Researcher: The target is a Knr4/Smi1-like domain-containing protein, with this sequence: MTDMFLEKFRALVPKYLEDEWQEEDGLPADELDAALAEHQFQVPPVLREFYLAVGGCEDIMEAYHYFWDPEELEVDDEGFLMFLEDEEEQFTWGFRVGDLSVPDPIVYRRNNARGQWKSEEGTFSEFVFDMFEWAFNDEDED

The starting nanobody, numbered sequentially rather than by an antibody scheme, is: DVQLQESGGGLVQAGGSLRLSCAASGSISDFRATGWWRQAPGKEREFVARITRRGLILLADSVKGRFTISIDSAENTLALQMNRLKPEDTAVYYCFARNGEKYWGQGTQVTVSS

Modelled complex:
């Protein structure tokens, strides 16, 4: 298994926070794996790499929408592993449980009022990079 | 367990201002995010504002430009400054704190008369 996404996720810090990546921006692997081992499911490698890279960085984890901590991950009644929620609780994002063995699965979004999951038409890595690009550059700030 | 207590609510005329405060039983800086939600009679609760421990602020569109959220570290309180209040801002305002799970205060009533 390669850490193809780890360095790219670490790069979110200097790119969007104008700060160098520091070791405390990520979660320690032993603590992360212990938290993940308490679940009845395994997370995709890309999500594990995300937590390793920036899971300790509040300004990434809660910059726009908030990512759930490793111990908070859960599967809903429709078979989606939920990992991200907007502050207004209108939407939840997740992986289809049938895709958890895929290294970088497609992300789905649930409209919480309607209960329907729809594809974001991108993988987790694509979704995350697009989301932060939109969130930090859409406001046309200097 | 976390205890949150709001204060500063009351009756105010449209166009007026109020400042809400929220005190926590523990240190406010121990939470990843703190903020405010509100619930008007007969409506679902709605997000108002939050501030992260490092100072990242998010405001609901309906209050941008009118409300300001801040943390007073010395007083260990979260504040919501509400200016140019409208009758539509009438609601019970709830303080929340998040560190994984969310914790909620009891709420404080804000009533804006026309």
């Amino acid at each position: 298994m390669t850490d193809m996404f780890l360095e790219k996720f670490r790069a979110l810090v200097p790119k969007y926070l104008e700060d160098e990546w520091q070791e405390e921006d990520g979660l320690p692997a032993d603590e992360l794996d212990a938290a993940l081992a308490e679940h009845q499911f395994q997370v995709p490698p890309v999500l594990r790499e995300f937590y390793l890279a920036v899971g300790g960085c509040e300004d990434i984890m809660e910059a726009y929408h908030y990512f759930w901590d490793p111990e908070e991950l859960e599967v809903d009644d429709e078979g989606f592993l939920m990992f991200l929620e907007d502050e207004e609780e209108q939407f939840t994002w997740g992986f289809r449980v049938g895709d958890l063995s895929v290294p970088d699965p497609i992300v789905y979004r649930r409209n919480n009022a309607r209960g329907q999951w729809k594809s974001e038409e991108g993988t987790f890595s694509e979704f995350v990079f697009d989301m932060f690009e939109w969130a930090f550059n859409d406001e046309d700030e200097d | 367990d976390v205890q949150l207590q709001e204060s500063g609510g009351g009756l105010v005329q449209a166009g007026g201002s109020l400042r809400l405060s929220c005190a926590a039983s523990g240190s406010i800086s121990d939470f990843r995010a703190t903020g405010w939600w509100r619930q008007a009679p007969g409506k679902e609760r709605e997000f108002v504002a939050r501030i992260t421990r490092r100072g990242l602020i998010l405001l609901a569109d309906s209050v941008k430009g009118r409300f300001t959220i801040s943390i007073d570290s010395a007083e260990n309180t979260l504040a919501l400054q509400m200016n140019r209040l409208k009758p539509e801002d009438t609601a019970v305002y709830y303080c929340f704190a998040r560190n994984g799970e969310k914790y909620w205060g009891q709420g404080t009533q804000v009533t804006v008369s026309s």

Modeller: Every structure and binding outcome here is a computational prediction, not a measurement.

Researcher: The first trial is Leu56Val, in the binder's CDR2. What happens to binding?

Modeller: The starting design has no reliable placement on the target, so the leucine's contacts are unknown. Predicted binding goes down. The variant cannot be placed either, leaving the drop unexplained, and the starting design remains the incumbent.

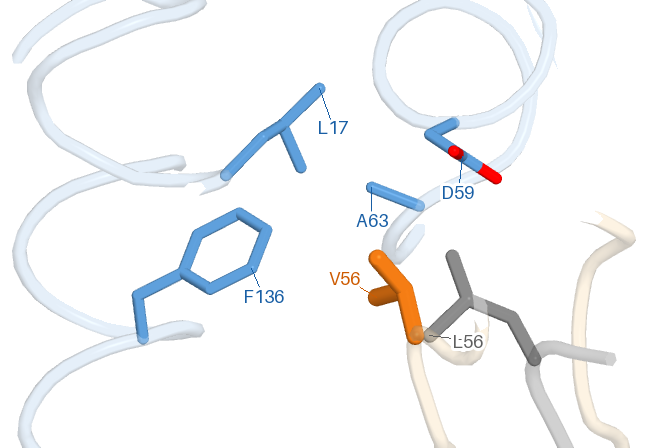
Leu56Val is shown with target Leu17, Asp59, Ala63 and Phe136, the old side chain gray, the new one orange and target residues blue. In every panel, a dashed line is a polar contact in that particular model; the description keeps to bonds found in a majority of the models.

Researcher: How does Arg98Ile, in CDR3, change affinity?

Modeller: It is predicted to lower it. Losing a positive charge may be costly against this acidic target, but no trustworthy contacts support that inference.

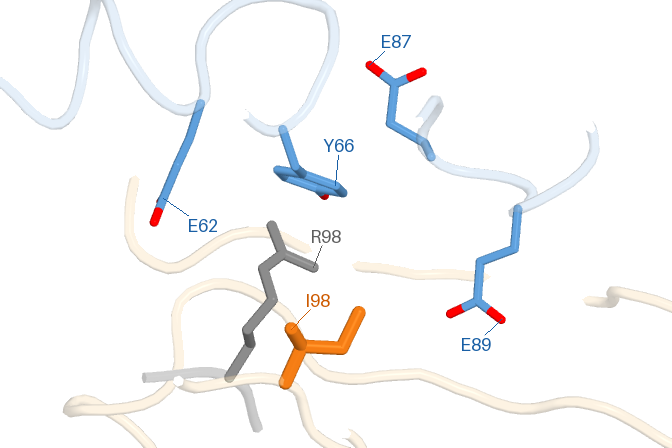
Arg98Ile is shown with target Glu62, Tyr66, Glu87 and Glu89.

Researcher: Would the CDR2 variant Arg53Glu bind more weakly than the incumbent, or more strongly?

Modeller: More weakly, by prediction. The reversed charge could repel the target's carboxylates, though the binder's position remains uncertain.

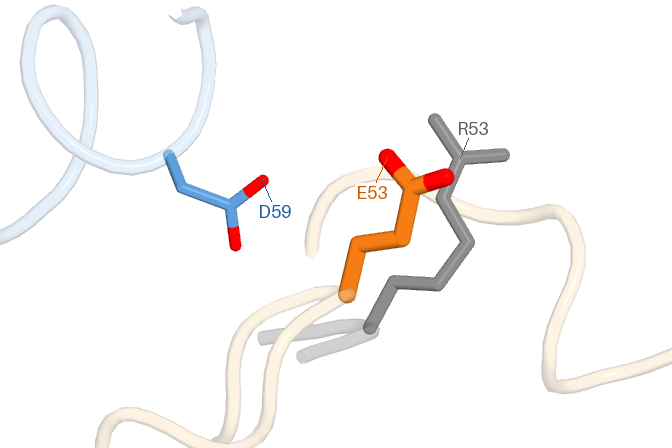
Arg53Glu is shown with target Asp59, the old binder laid onto the new pose.

Researcher: Does Arg54His, next door, make the binder less effective?

Modeller: Yes, it is expected to be less effective. Histidine is mostly neutral, but without a dependable complex the cause is unclear.

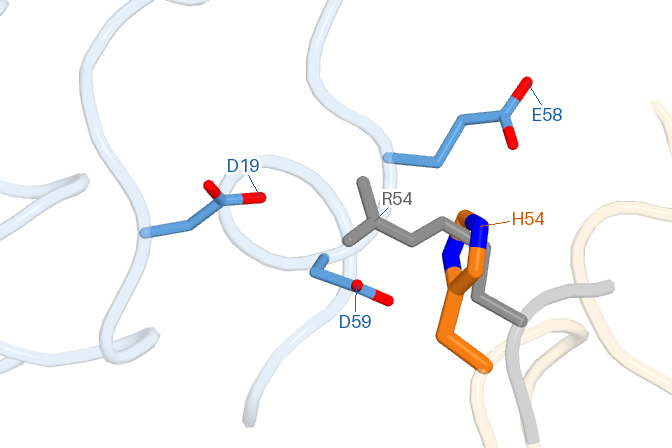
Arg54His is shown with target Asp19, Glu58 and Asp59.

Researcher: Does Ala33Leu in CDR1, with Glu101Asp and Lys102Arg in CDR3, reduce affinity?

Modeller: Yes, computed affinity decreases. The first adds bulk and the others conserve charge, but no reliable contacts point to a cause. The starting design is still the incumbent.

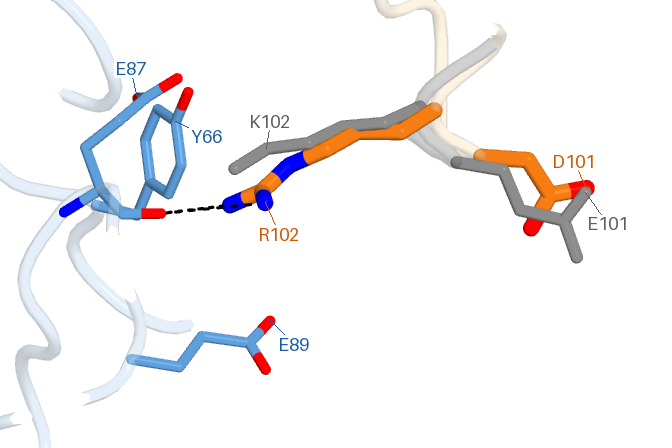
Lys102Arg and Glu101Asp are shown with target Tyr66, Glu87 and Glu89, the old binder laid onto the new pose.

Researcher: Are Arg54Asn and Ile57Thr in CDR2, together with Gly100Arg in CDR3, harmful or helpful to the complex?

Modeller: Very helpful, in the prediction, and all three enter the new incumbent, which has a well-defined placement. Binder Arg100 lies against target Trp68, Glu72 and Glu74, forming a salt bridge with Glu74 and hydrogen bonds with Glu72 that involve both backbones. Binder Asn54 grazes target Glu58 and Asp59, while Thr57 makes no persistent contact. The arginine plausibly anchors CDR3 on an acidic patch, but this trial cannot apportion credit.

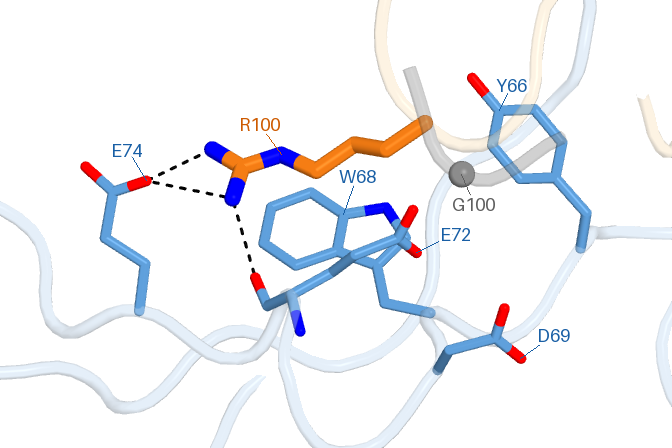
Gly100Arg is shown with target Tyr66, Trp68, Asp69, Glu72 and Glu74.

Researcher: Arg100Lys replaces that arginine against target Trp68, Glu72 and Glu74. What happens to binding?

Modeller: Predicted binding goes up, and Lys100 is carried forward. It keeps the hydrogen bonds, the salt bridge and the packing against Trp68 and Glu72, losing only the packing against Glu74. Its smaller charged tip may fit better, though the contacts don't explain the gain.

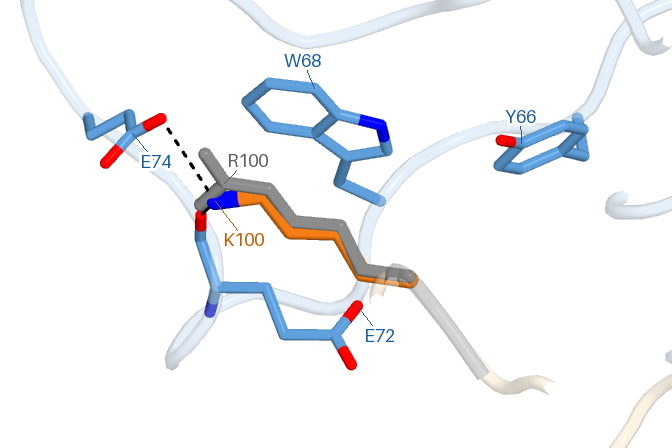
Arg100Lys is shown with target Tyr66, Trp68, Glu72 and Glu74.

Researcher: How do Arg32Tyr in CDR1, plus Thr52Arg and Leu56Arg in CDR2, change affinity?

Modeller: Binder Arg32 forms salt bridges with target Glu62 and Asp69 and hydrogen bonds to the backbone of Met61 and Phe67. Binder Thr52 rests on Glu62, and Leu56 brushes target Asp59, Glu62 and Ala63. The substitutions sharply lower modelled affinity, and no convincing complex remains. Tyrosine cannot reproduce those salt bridges, and the new arginines may crowd the interface, but their effects are not separated.

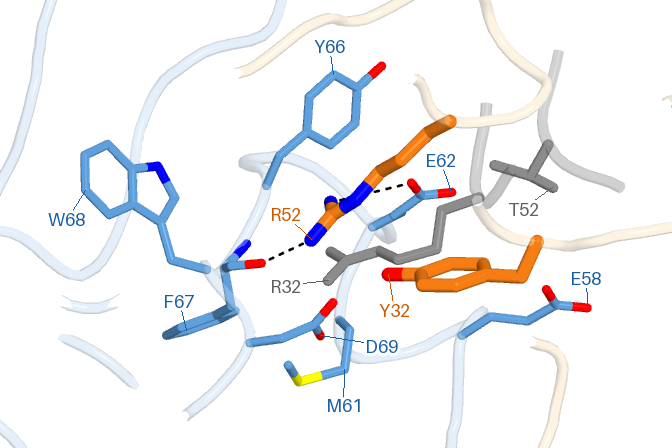
Arg32Tyr and Thr52Arg are shown with target residues including Met61, Glu62, Phe67 and Asp69.

Researcher: Would Arg53Val, Asn54Glu and Leu58Phe, all in CDR2, give weaker or stronger binding?

Modeller: Binder Arg53 pairs with target Glu58, which also hydrogen-bonds to binder Asn54, and binder Leu58 sits against target Glu87. Binding is predicted to be much weaker, with no clear placement. Removing a positive charge and adding a negative one beside Glu58 could create repulsion, and the larger phenylalanine may also contribute.

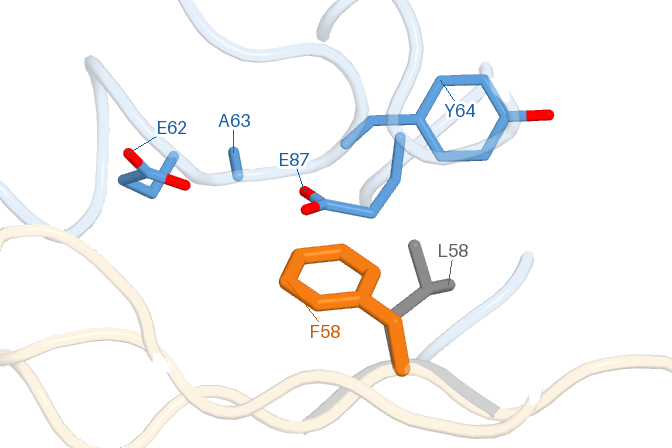
Leu58Phe is shown on the incumbent's pose with target Glu62, Ala63, Tyr64 and Glu87.

Researcher: Does Arg98Trp make the binder less effective?

Modeller: In the incumbent, this CDR3 arginine forms salt bridges with target Glu62 and Glu87 and leans on Tyr66. The variant is computed to be far less effective and loses its defined placement. Both tryptophan here and isoleucine in the starting design do worse, suggesting that hydrophobic surface cannot replace the charge.

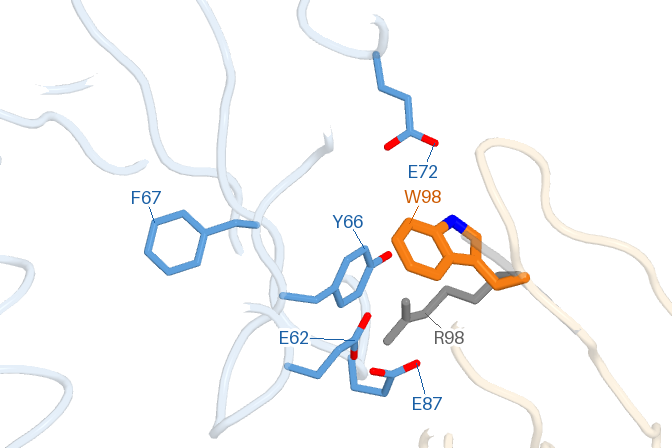
Arg98Trp is shown on the incumbent's pose with target residues including Glu62, Tyr66 and Glu87.

Researcher: Does Asn99Trp, also in CDR3, reduce affinity?

Modeller: The asparagine only skims target Tyr66 and Glu72. Predicted affinity decreases steeply, and the complex becomes uncertain. Such light contacts don't explain the loss; perhaps the large ring lacks room or distorts the loop between binder Arg98 and Lys100.

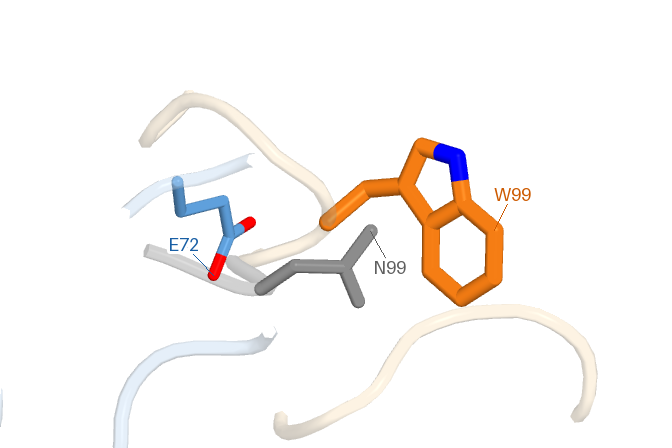
Asn99Trp is shown on the incumbent's pose with target Glu72.

Researcher: Is Asn54Ser, at the CDR2 residue that hydrogen-bonds to target Glu58, harmful or helpful?

Modeller: Roughly neutral, by prediction, so the incumbent keeps Asn54. Serine hydrogen-bonds to target Asp59 instead, suggesting that either small polar side chain can find a partner on this acidic helix.

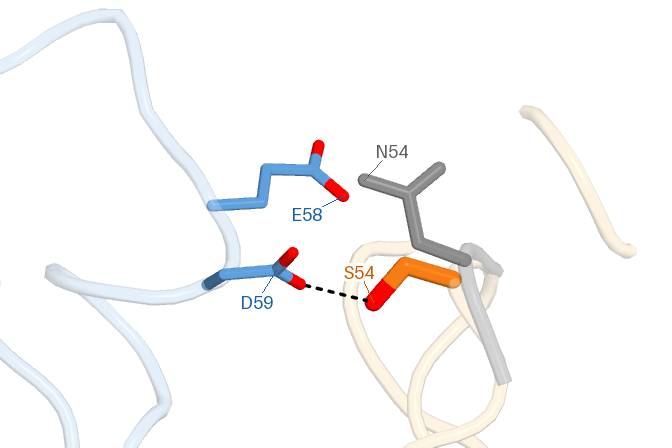
Asn54Ser is shown with target Glu58 and Asp59.

Researcher: Leu56Met changes the leucine that brushes target Asp59, Glu62 and Ala63. What happens to binding?

Modeller: It is expected to stay about the same, and Leu56 is retained. Methionine settles more fully against the same residues, but the cost of ordering its flexible chain may offset that contact.

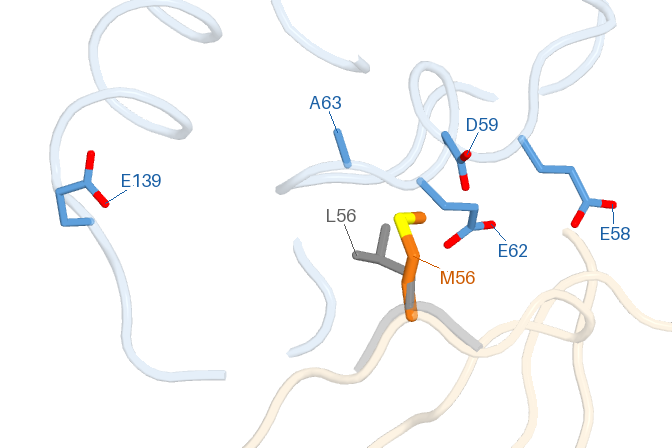
Leu56Met is shown with target residues including Asp59, Glu62 and Ala63.

Researcher: How do Ala33Arg, Thr57Ile and Lys100Arg together change affinity?

Modeller: Binder Ala33 lightly touches target Glu62, Thr57 has no consistent partner, and Lys100 engages target Trp68, Glu72 and Glu74. The combination greatly lowers computed affinity, leaving no reliable placement. The previous incumbent holds its placement with Arg100, so that reversal alone seems insufficient. Crowding at position 33, the isoleucine at 57, or both probably contribute.

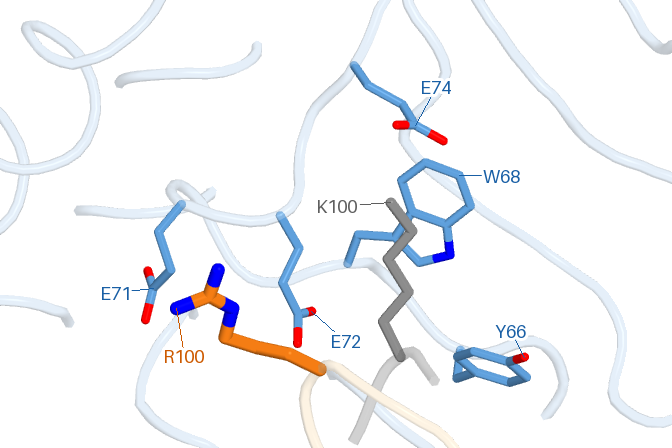
Lys100Arg is shown on the incumbent's pose with target residues including Trp68, Glu72 and Glu74.

Researcher: Lys100Gly removes the side chain that pairs with target Glu74. Would binding be weaker or stronger?

Modeller: Much weaker, as modelled, and the binder no longer finds a definite position. Binder Asn54 and Thr57 are still present, so they appear insufficient on their own. Glycine forfeits the salt bridge and side-chain packing, and may loosen CDR3.

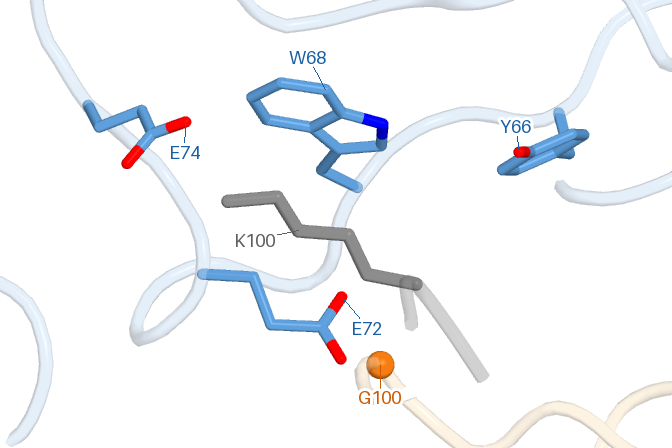
Lys100Gly is shown on the incumbent's pose with target Tyr66, Trp68, Glu72 and Glu74.

Researcher: Does Lys100Leu, at that same contact with target Trp68, Glu72 and Glu74, make the binder less effective?

Modeller: Yes, far less effective in the prediction, with no credible complex. Leucine offers hydrocarbon surface but no charge. With lysine ahead of arginine, and both well ahead of glycine and leucine, the position seems to need a positive charge on a long side chain.

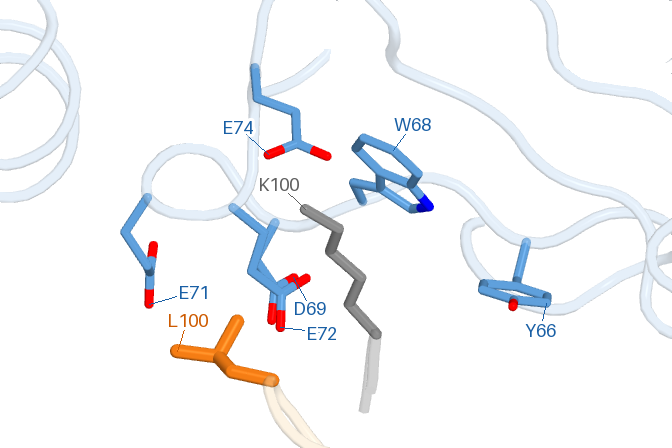
Lys100Leu is shown on the incumbent's pose with target residues including Trp68, Glu72 and Glu74.

Researcher: Which design is best overall?

Modeller: The incumbent, carrying Arg54Asn, Ile57Thr and Gly100Lys, is predicted to bind far better than the start, with a confidently modelled interface. Its sequence is: DVQLQESGGGLVQAGGSLRLSCAASGSISDFRATGWWRQAPGKEREFVARITRNGLTLLADSVKGRFTISIDSAENTLALQMNRLKPEDTAVYYCFARNKEKYWGQGTQVTVSS

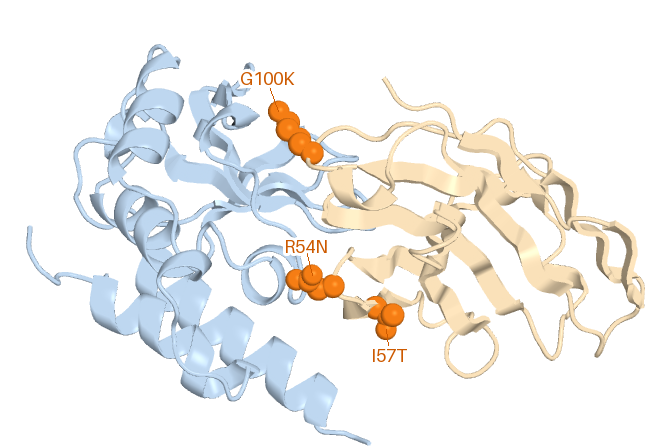
The whole final complex shows the target in pale blue, the binder in pale orange and side chains that differ from the start as orange spheres.

Researcher: What does this target want from a binder?

Modeller: The predictions favor well-placed positive charges against its acidic helices and loops. Single substitutions best support binder Lys100, reaching target Glu72 and Glu74 beside Trp68, and binder Arg98, bridging target Glu62 and Glu87. The modelled interface also pairs binder Arg32 with target Glu62 and Asp69, Arg50 with Glu62 and Glu87, Arg53 with Glu58, and Lys102 with Glu89. The binder's framework residues Trp37 and Phe47, with Leu58, cover the target loop from Glu87 to Glu89, while binder Thr52 meets Glu62.

They also favor a small, neutral hydrogen-bonding residue at binder position 54, and accept leucine or methionine at 56. They disfavor hydrophobic replacements for the salt-bridging residues, glycine at 100 and tryptophan at 99. Extra positive charge is not automatically useful, since the combinations placing arginine at 33, or at 52 and 56, are predicted to bind far worse.